Mutational analysis of a minibinder against an Acinetobacter Knr4/Smi1-like domain-containing protein

Target sequence: MRIKLIEVLTKNNWNIEERSYKGDENISGFDHLPIELQEILMNYKTISNPSDVAWFFTIAEIRGETESEFDWEELRHQSLDAAMNDVEINRINNFWDHHFCFLMSVKNGYSYLAICLEGKNKNKVVYGYEPEYEEVDVIFDSFDDFSNTLIKYISNQSRFRVFDQIF

Starting binder sequence: MSENWTREDWAKKEKELREKMKVLKKYWDKETEERKKKKMKEAYKNPELFEEFLEEMREDYKEIKEKLGQ

Predicted structure:
């Protein structure tokens, strides 16, 4: 399998490790992701930028099979920890039940990219950050748009302000 | 001087904070809880702010333990 994004990341000194395990995955929402993203998250154990402040949440990381101790559900937990009532709790859980976080960053506080799993923004990429993680901006119409933009950004062919905050 | 933390740096400190907050929340009134939770949300902006808040929680935790004779 050849994935253009992975080739570009490798050439630009990203930390990438292939996954040896080929188990069937029972991760909520995974089967609804764009196929290329499913392949990336399934076939790689580690994908992080050179400074290790931004990384993809591979299936291996979500299942706790890596050395990383960072919880895939961390942002849901942070929001729930700050919730003051059941209305807020329900809103937070509804958001995270329908958004799949696939990339996390700690470069400038916590921020993330997620795929919308349903509704009018289905399959679009959203960007969220502290302190109101569930108040997101739609920044790409698809994972393909995200992938192509990241390739150009990493290759110094274009600028993208959101990626300046992430990477 | 402020430095960026890696994912492992954040994970370790967050675990401590969450553990202490779980205990402290039992002793806060609603006004205090709202104020601390708002400040907690701001602390995730960078390591310096997070260390300041974590140290505040460490001090609050010590104070509660002293009042309880522990």

All structures and effects on binding described here are computed predictions, and none has been measured.

Step 1. T32V/K62E is predicted to be a gain for binding. Neither binder position, 32 in helix 2 or 62 in helix 3, stays in contact with the target before or after mutation. Elsewhere, binder Glu8 gains packing against target Ser68, and binder Tyr44 loses it against target Glu130. These shifts do not clearly explain the gain, and neither mutation can be credited alone. The variant becomes the template, the best design so far and the basis for further mutation.

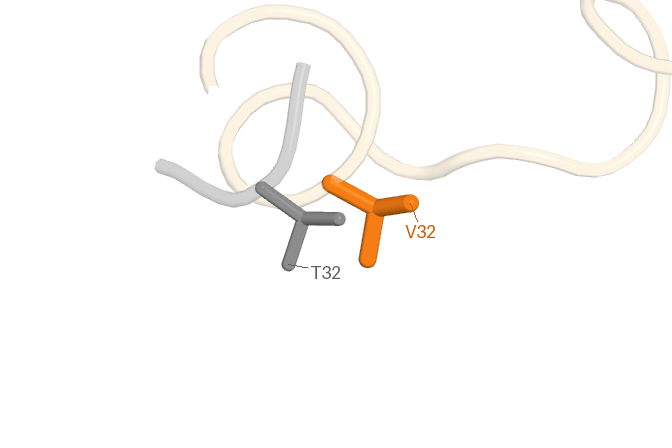
The T32V site, with the old side chain gray and the new one orange; target residues, otherwise blue, are too distant to appear. Here and below, any dashes link polar atoms that lie close in one sampled model; some don't hold up in repeat predictions, and the text doesn't count them.

Step 2. When N4Q/A43S is introduced, the modelled complex is tighter. In the binder's N-terminal loop, Asn4 only grazes target Lys107, whereas Gln4 packs against target Val53 and Lys107 and hydrogen-bonds to the backbone of Val106. Binder position 43, in helix 2, has no lasting target contact as either residue. The longer reach of glutamine is a plausible cause, although its effect is not isolated. Both mutations are carried forward.

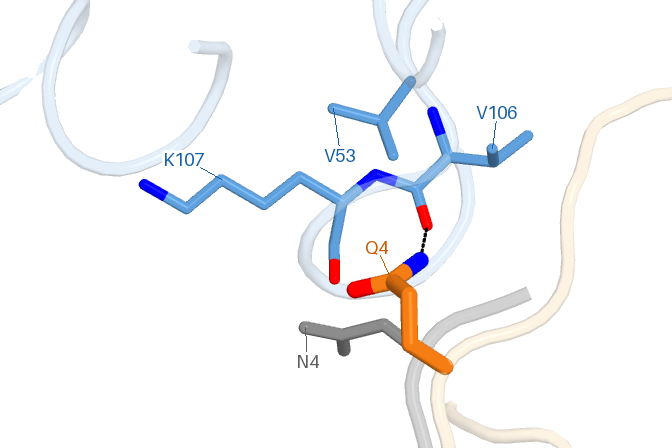
N4Q beside target Val53, Val106 and Lys107.

Step 3. The A11P variant is predicted to be a far worse binder than the template. Ala11, in binder helix 1, rests against target Glu69, but with proline there the binder cannot be placed reliably on the target. Proline lacks the amide hydrogen needed for helical hydrogen bonding, so it probably distorts this part of the binding surface. Ala11 is retained.

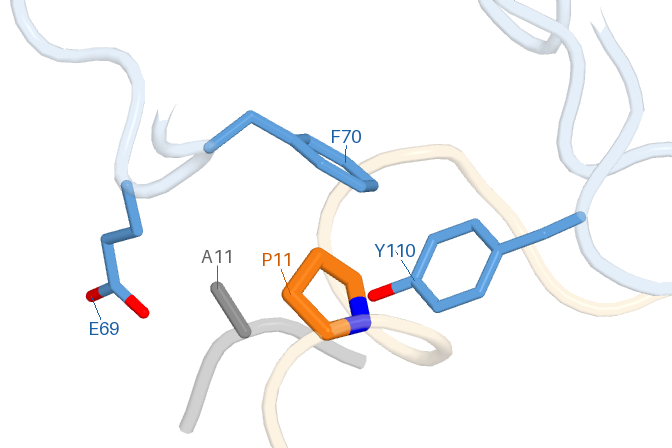
A11P with target Glu69, Phe70 and Tyr110.

Step 4. E8K is computed to be a large loss for binding. In the template, Glu8 of binder helix 1 lies near the like-charged target Glu69, so a charge reversal might seem helpful, but Lys8 only brushes that residue and forms no salt bridge. Binder Trp10 and Tyr44 gain packing against target Phe70 and Glu130, respectively, while binder Glu14 loses it against target Tyr110. The contacts do not account for the size of the loss. The template is unchanged.

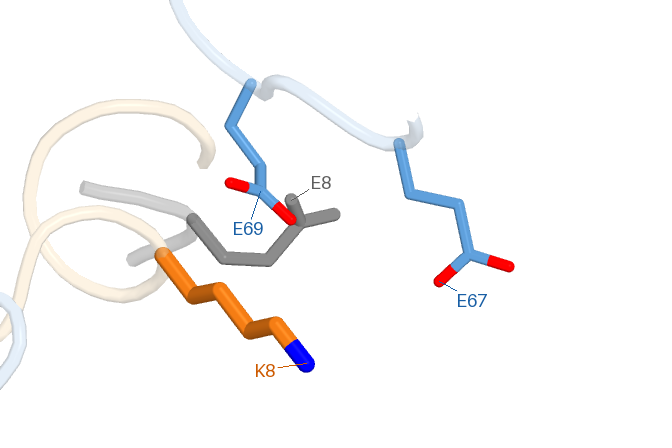
E8K near target Glu67 and Glu69.

Step 5. With R18H in place, the predicted strength of the complex is about the same. Arg18, in binder helix 1, forms salt bridges with target Glu74 and Asp81. His18 hydrogen-bonds to both and packs against Glu74, while binder Lys25 gains a salt bridge to Asp81. These replacements may offset the loss of arginine's charge at this acidic patch. The template keeps Arg18.

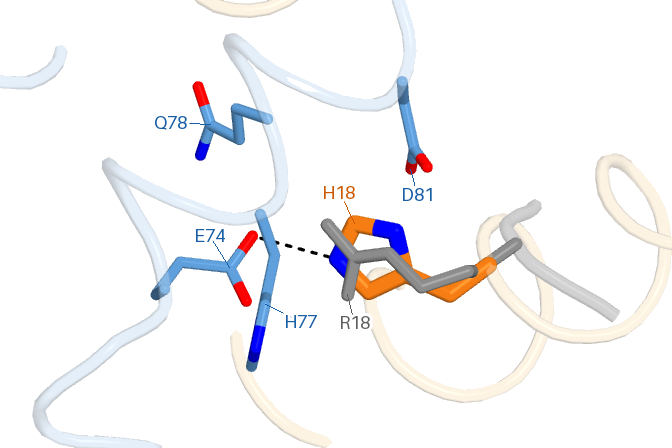
R18H with target Glu74, His77, Gln78 and Asp81.

Step 6. The E14K variant is expected to bind the target far less well than the template. Glu14, in binder helix 1, sits near the like charge of target Glu74, and both packs against and hydrogen-bonds to target Tyr110. Lys14 keeps the packing, loses the hydrogen bond and forms a salt bridge with target Glu130, against which binder Tyr44 now packs in place of Lys45. Despite the apparently better charge pairing, a positive group may be poorly accommodated beside Tyr110. The mutation is discarded.

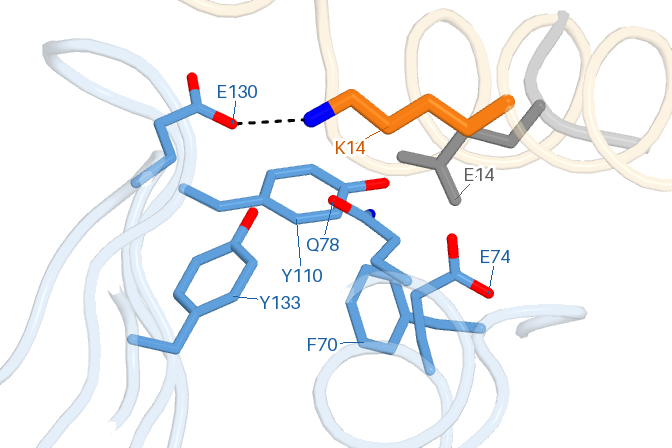
E14K among target Phe70, Glu74, Gln78, Tyr110, Glu130 and Tyr133.

Step 7. T6N amounts to a predicted gain for binding. Thr6, in the loop preceding binder helix 1, makes only marginal contact with target Val106, whereas Asn6 packs against target Asp52. The polar amide may suit this acidic loop residue, which is also a salt-bridge partner of binder Arg7. T6N joins the template.

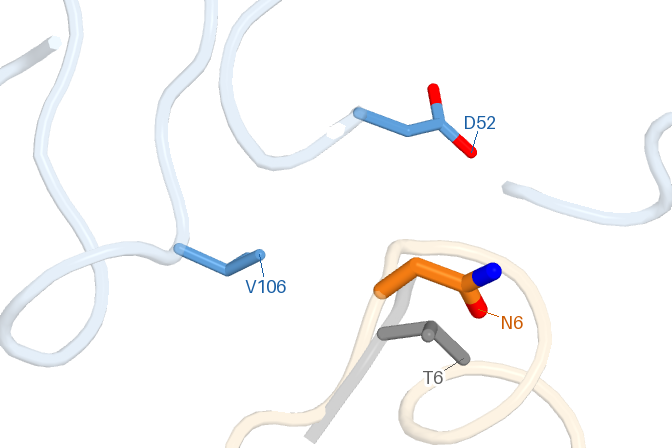
T6N with target Asp52 and Val106.

Step 8. When W10V/M40N is introduced, the complex is predicted to be much weaker. Trp10 of binder helix 1 lies against target Val106 and Tyr110, and Met40 of helix 2 against target Asp81 and Ala82. The variant has no dependable bound arrangement. Both replacements are shorter and probably remove useful nonpolar packing, although their separate costs are unknown. Neither is kept.

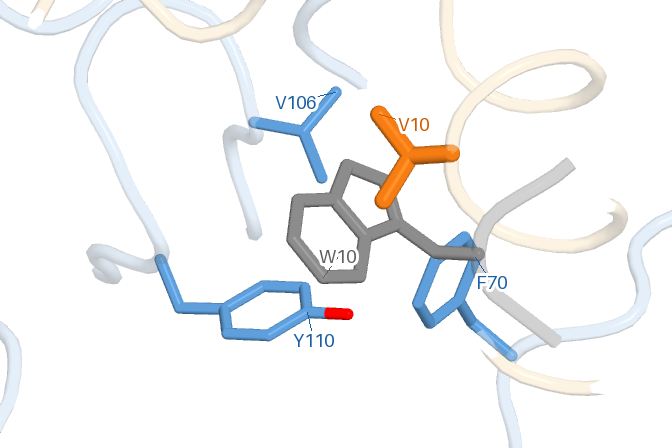
W10V beside target Phe70, Val106 and Tyr110.

Step 9. The W28L variant is modelled as a worse binder than the template. Position 28 lies in a binder loop and has no persistent target contact as tryptophan or leucine. Nevertheless, binder Glu33 and Lys37 lose their packing against target Met84. The large indole may help hold the start of helix 2 in position, which would make the effect indirect. Trp28 stays.

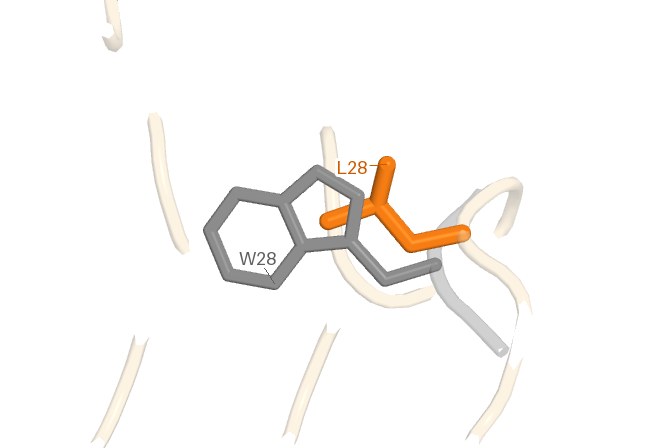
The W28L site, with no target residue near enough to be shown.

Step 10. E34I/K41W is a large predicted loss for binding. In binder helix 2, Glu34 packs against target Met84, while Lys41 contacts target Ala82 and Pro131 and forms a salt bridge with Glu132. No reliable binding mode emerges for the variant. Tryptophan cannot supply the salt bridge and may be too bulky for the site, but E34I could also contribute. The template stands.

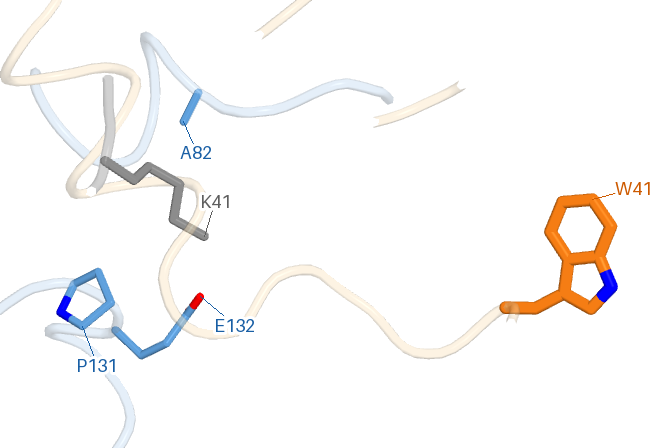
K41W with target Ala82, Pro131 and Glu132, the variant superposed on the template's pose.

Step 11. On introduction of E8L/E14R, the computed association is far weaker. In the current template, binder Glu8 packs against target Ser68 and hydrogen-bonds to it and to the backbone of Glu69. Binder Glu14 packs against target Glu74 and Tyr110 and hydrogen-bonds to the latter. The variant's placement is too uncertain to assign contacts. Leucine cannot form side-chain hydrogen bonds, and arginine repeats the positive charge of step 6, so either or both may be responsible. Both are dropped.

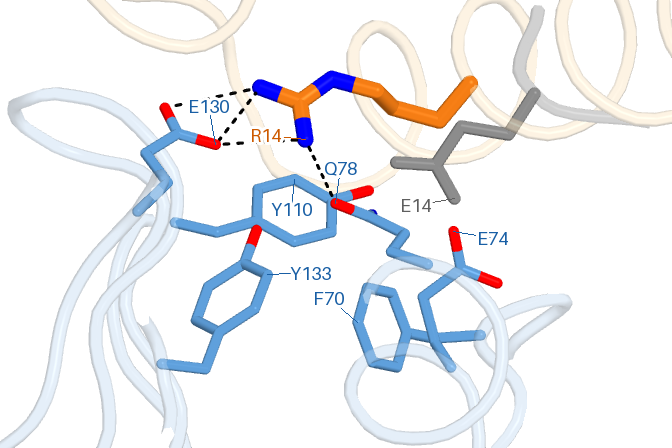
E14R among target Phe70, Glu74, Gln78, Tyr110, Glu130 and Tyr133.

Step 12. The E8K/E14D variant is predicted to bind much less well than the template. Binder Lys8 loses the hold that glutamate has on target Ser68 and Glu69. Binder Asp14 preserves the hydrogen bond to target Tyr110 and remains near the like charge of Glu74, but packs against neither. Binder Arg7 gains contacts with target Asp52 and Ser68, while binder Gln4, Arg18 and Glu33 lose interactions with target Val106, Asp81 and Met84, respectively. Given step 4, E8K could suffice for the loss, leaving the effect of E14D unresolved. Neither is adopted.

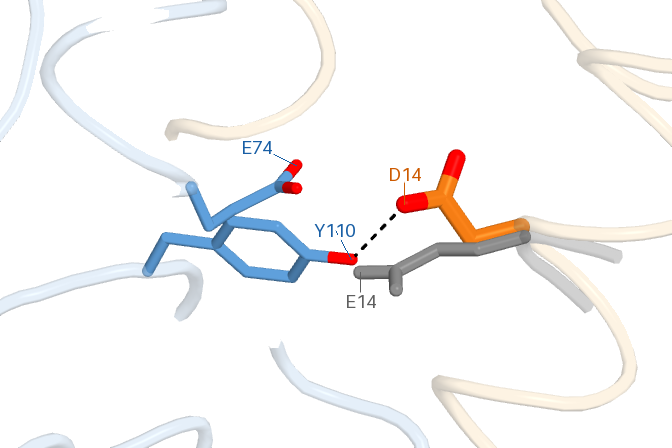
E14D with target Glu74 and Tyr110, the old binder superposed on the new pose.

Step 13. E34G/Y44S is computed to be a severe loss for binding. In the template's helix 2, Glu34 meets target Met84, and Tyr44 lies against target Gln78 and Tyr110. The variant cannot be positioned with confidence. Glycine removes a side chain and may loosen the helix, while serine is too small to replace an aromatic ring; their shares in the loss cannot be separated. The template is retained.

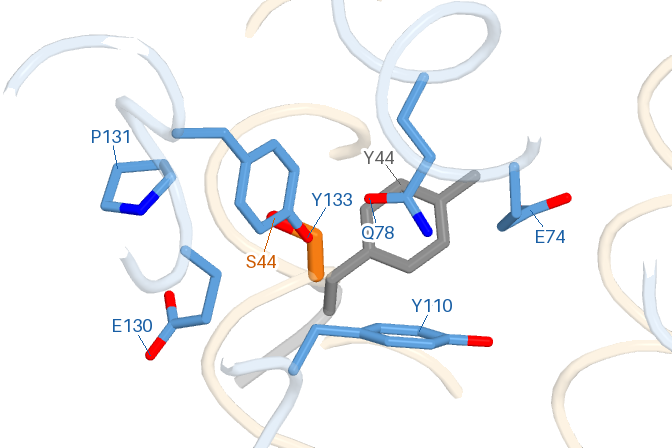
Y44S with nearby target residues including Gln78, Tyr110 and Glu130, the variant superposed on the template's pose.

Step 14. When I64V is introduced, the modelled complex is much weaker. Position 64, in binder helix 3, does not steadily touch the target in either form. Binder Glu34 loses packing against target Met84, and binder Lys45 loses its backbone hydrogen bond to target Gly109 and its salt bridge to Glu130. Binder Arg7 and Glu42 gain contacts with target Asp52 and Pro131, respectively. The smaller side chain may alter packing between the binder's helices and thereby disturb helix 2. Ile64 is kept.

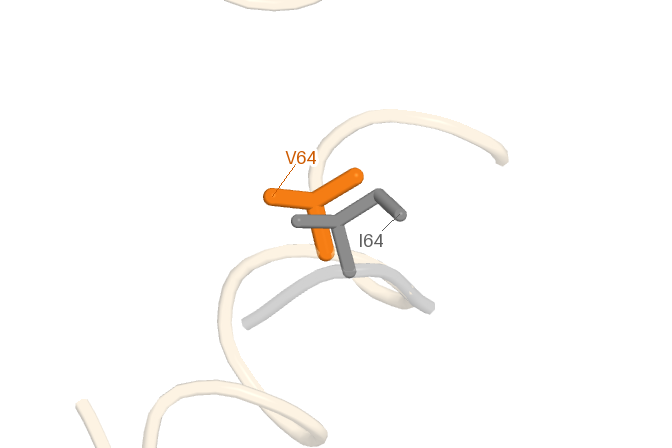
The I64V site, too far from the target for any of its residues to be drawn.

Step 15. The E14M variant is predicted to be a better binder than the template. Binder Met14 only lightly touches target Glu74, Gln78 and Tyr110, giving up glutamate's packing and its hydrogen bond to Tyr110. Binder Tyr44 regains packing against target Glu130. A reading consistent with the lysine, arginine and aspartate variants is that methionine relieves repulsion from Glu74 without bringing a positive charge into the site. E14M is carried forward.

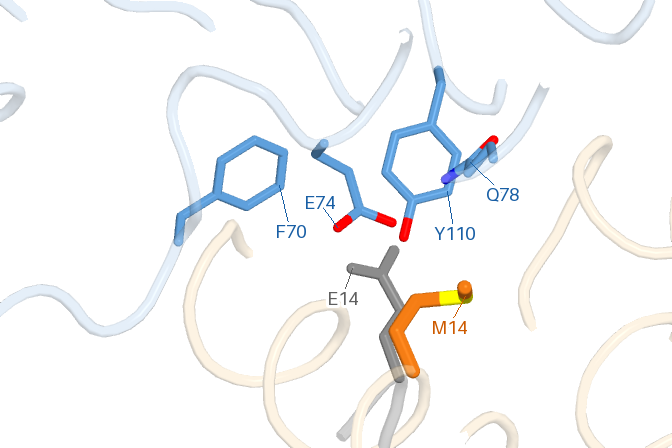
E14M with target Phe70, Glu74, Gln78 and Tyr110.

Step 16. K20L/M40Q is expected to be a large loss for binding. Position 20, in binder helix 1, has no stable target contact before or after. Binder Met40 packs against target Asp81 and Ala82, whereas Gln40 only skims Asp81. New contacts from binder Gln4 to the backbone of target Lys107, and from binder Arg7 to target Asp52, evidently do not compensate. As in step 8, a polar amide at position 40 is a likely contributor, though neither step isolates it. Both mutations are discarded.

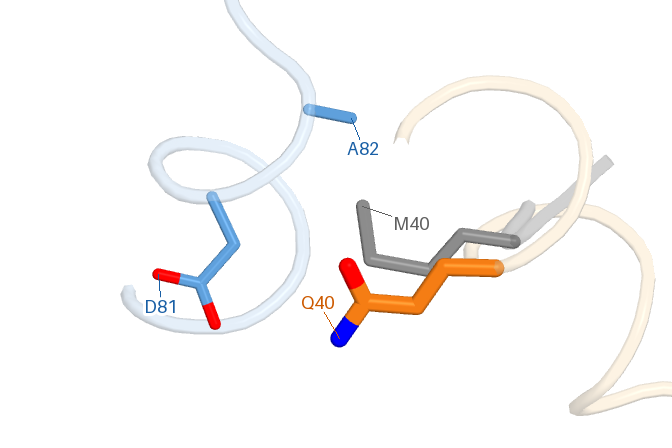
M40Q beside target Asp81 and Ala82.

Step 17. With R18H/K41N, the predicted complex is far weaker, and the binder shifts on the target. In place of arginine's salt bridges to target Glu74 and Asp81, His18 packs against target Tyr110 and hydrogen-bonds to Glu130. Asn41 keeps none of lysine's contacts with target Ala82, Pro131 and Glu132. Binder Gln4 and Glu8 also lose interactions, while Arg7 gains some. Because R18H alone is roughly neutral on an earlier template, K41N or the combination is the likelier cause. The template is unchanged.

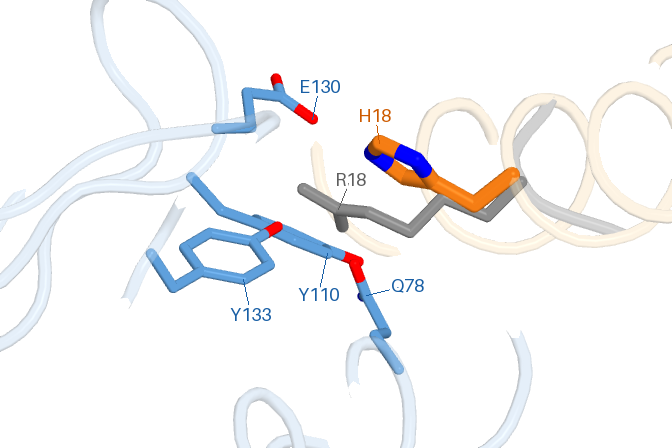
R18H with target Gln78, Tyr110, Glu130 and Tyr133, the old binder superposed on the new pose.

The best design overall is that of step 15, carrying N4Q/T6N/E14M/T32V/A43S/K62E. It is predicted to bind far better than the starting design, and its interface is modelled with confidence.

Final binder sequence: MSEQWNREDWAKKMKELREKMKVLKKYWDKEVEERKKKKMKESYKNPELFEEFLEEMREDYEEIKEKLGQ

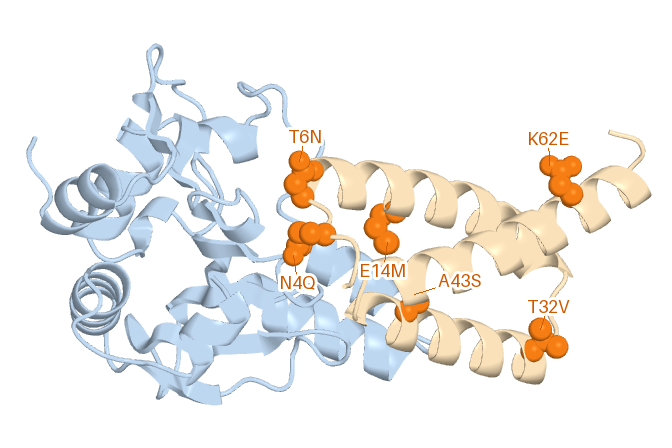
The final complex, with the target pale blue, the binder pale orange and side chains that differ from the start as orange spheres.

The predictions favor a binder that pairs basic side chains with this target's acidic patches and packs closely between them. Binder Arg7 pairs with target Asp52 and Glu61, Arg18 with Glu74 and Asp81, Lys41 with Glu132, and Lys45 with Glu130, while binder Lys37 hydrogen-bonds to the target backbone at Asp81 and Ala83. Histidine is tolerated at 18 as a single change. Packing comes from the binder's aromatic Trp10 and Tyr44 around target Tyr110, small Ala11 against target Glu69 and Phe70, nonpolar Met40 against target Asp81 and Ala82, and the start of helix 2 around target Met84.

The favored binder also has amide side chains at loop positions 4 and 6, a hydrogen-bonding glutamate at 8 and an uncharged methionine at 14. The predictions argue against positive charge at 8 or 14 despite the acidic surroundings, and against proline at 11. On the evidence of paired mutations only, they also disfavor small residues at 10 or 44, polar amides at 40 and replacement of Lys41. Binder Trp28 and Ile64 are best preserved, since shrinking either weakens predicted binding even though neither has a lasting contact with the target.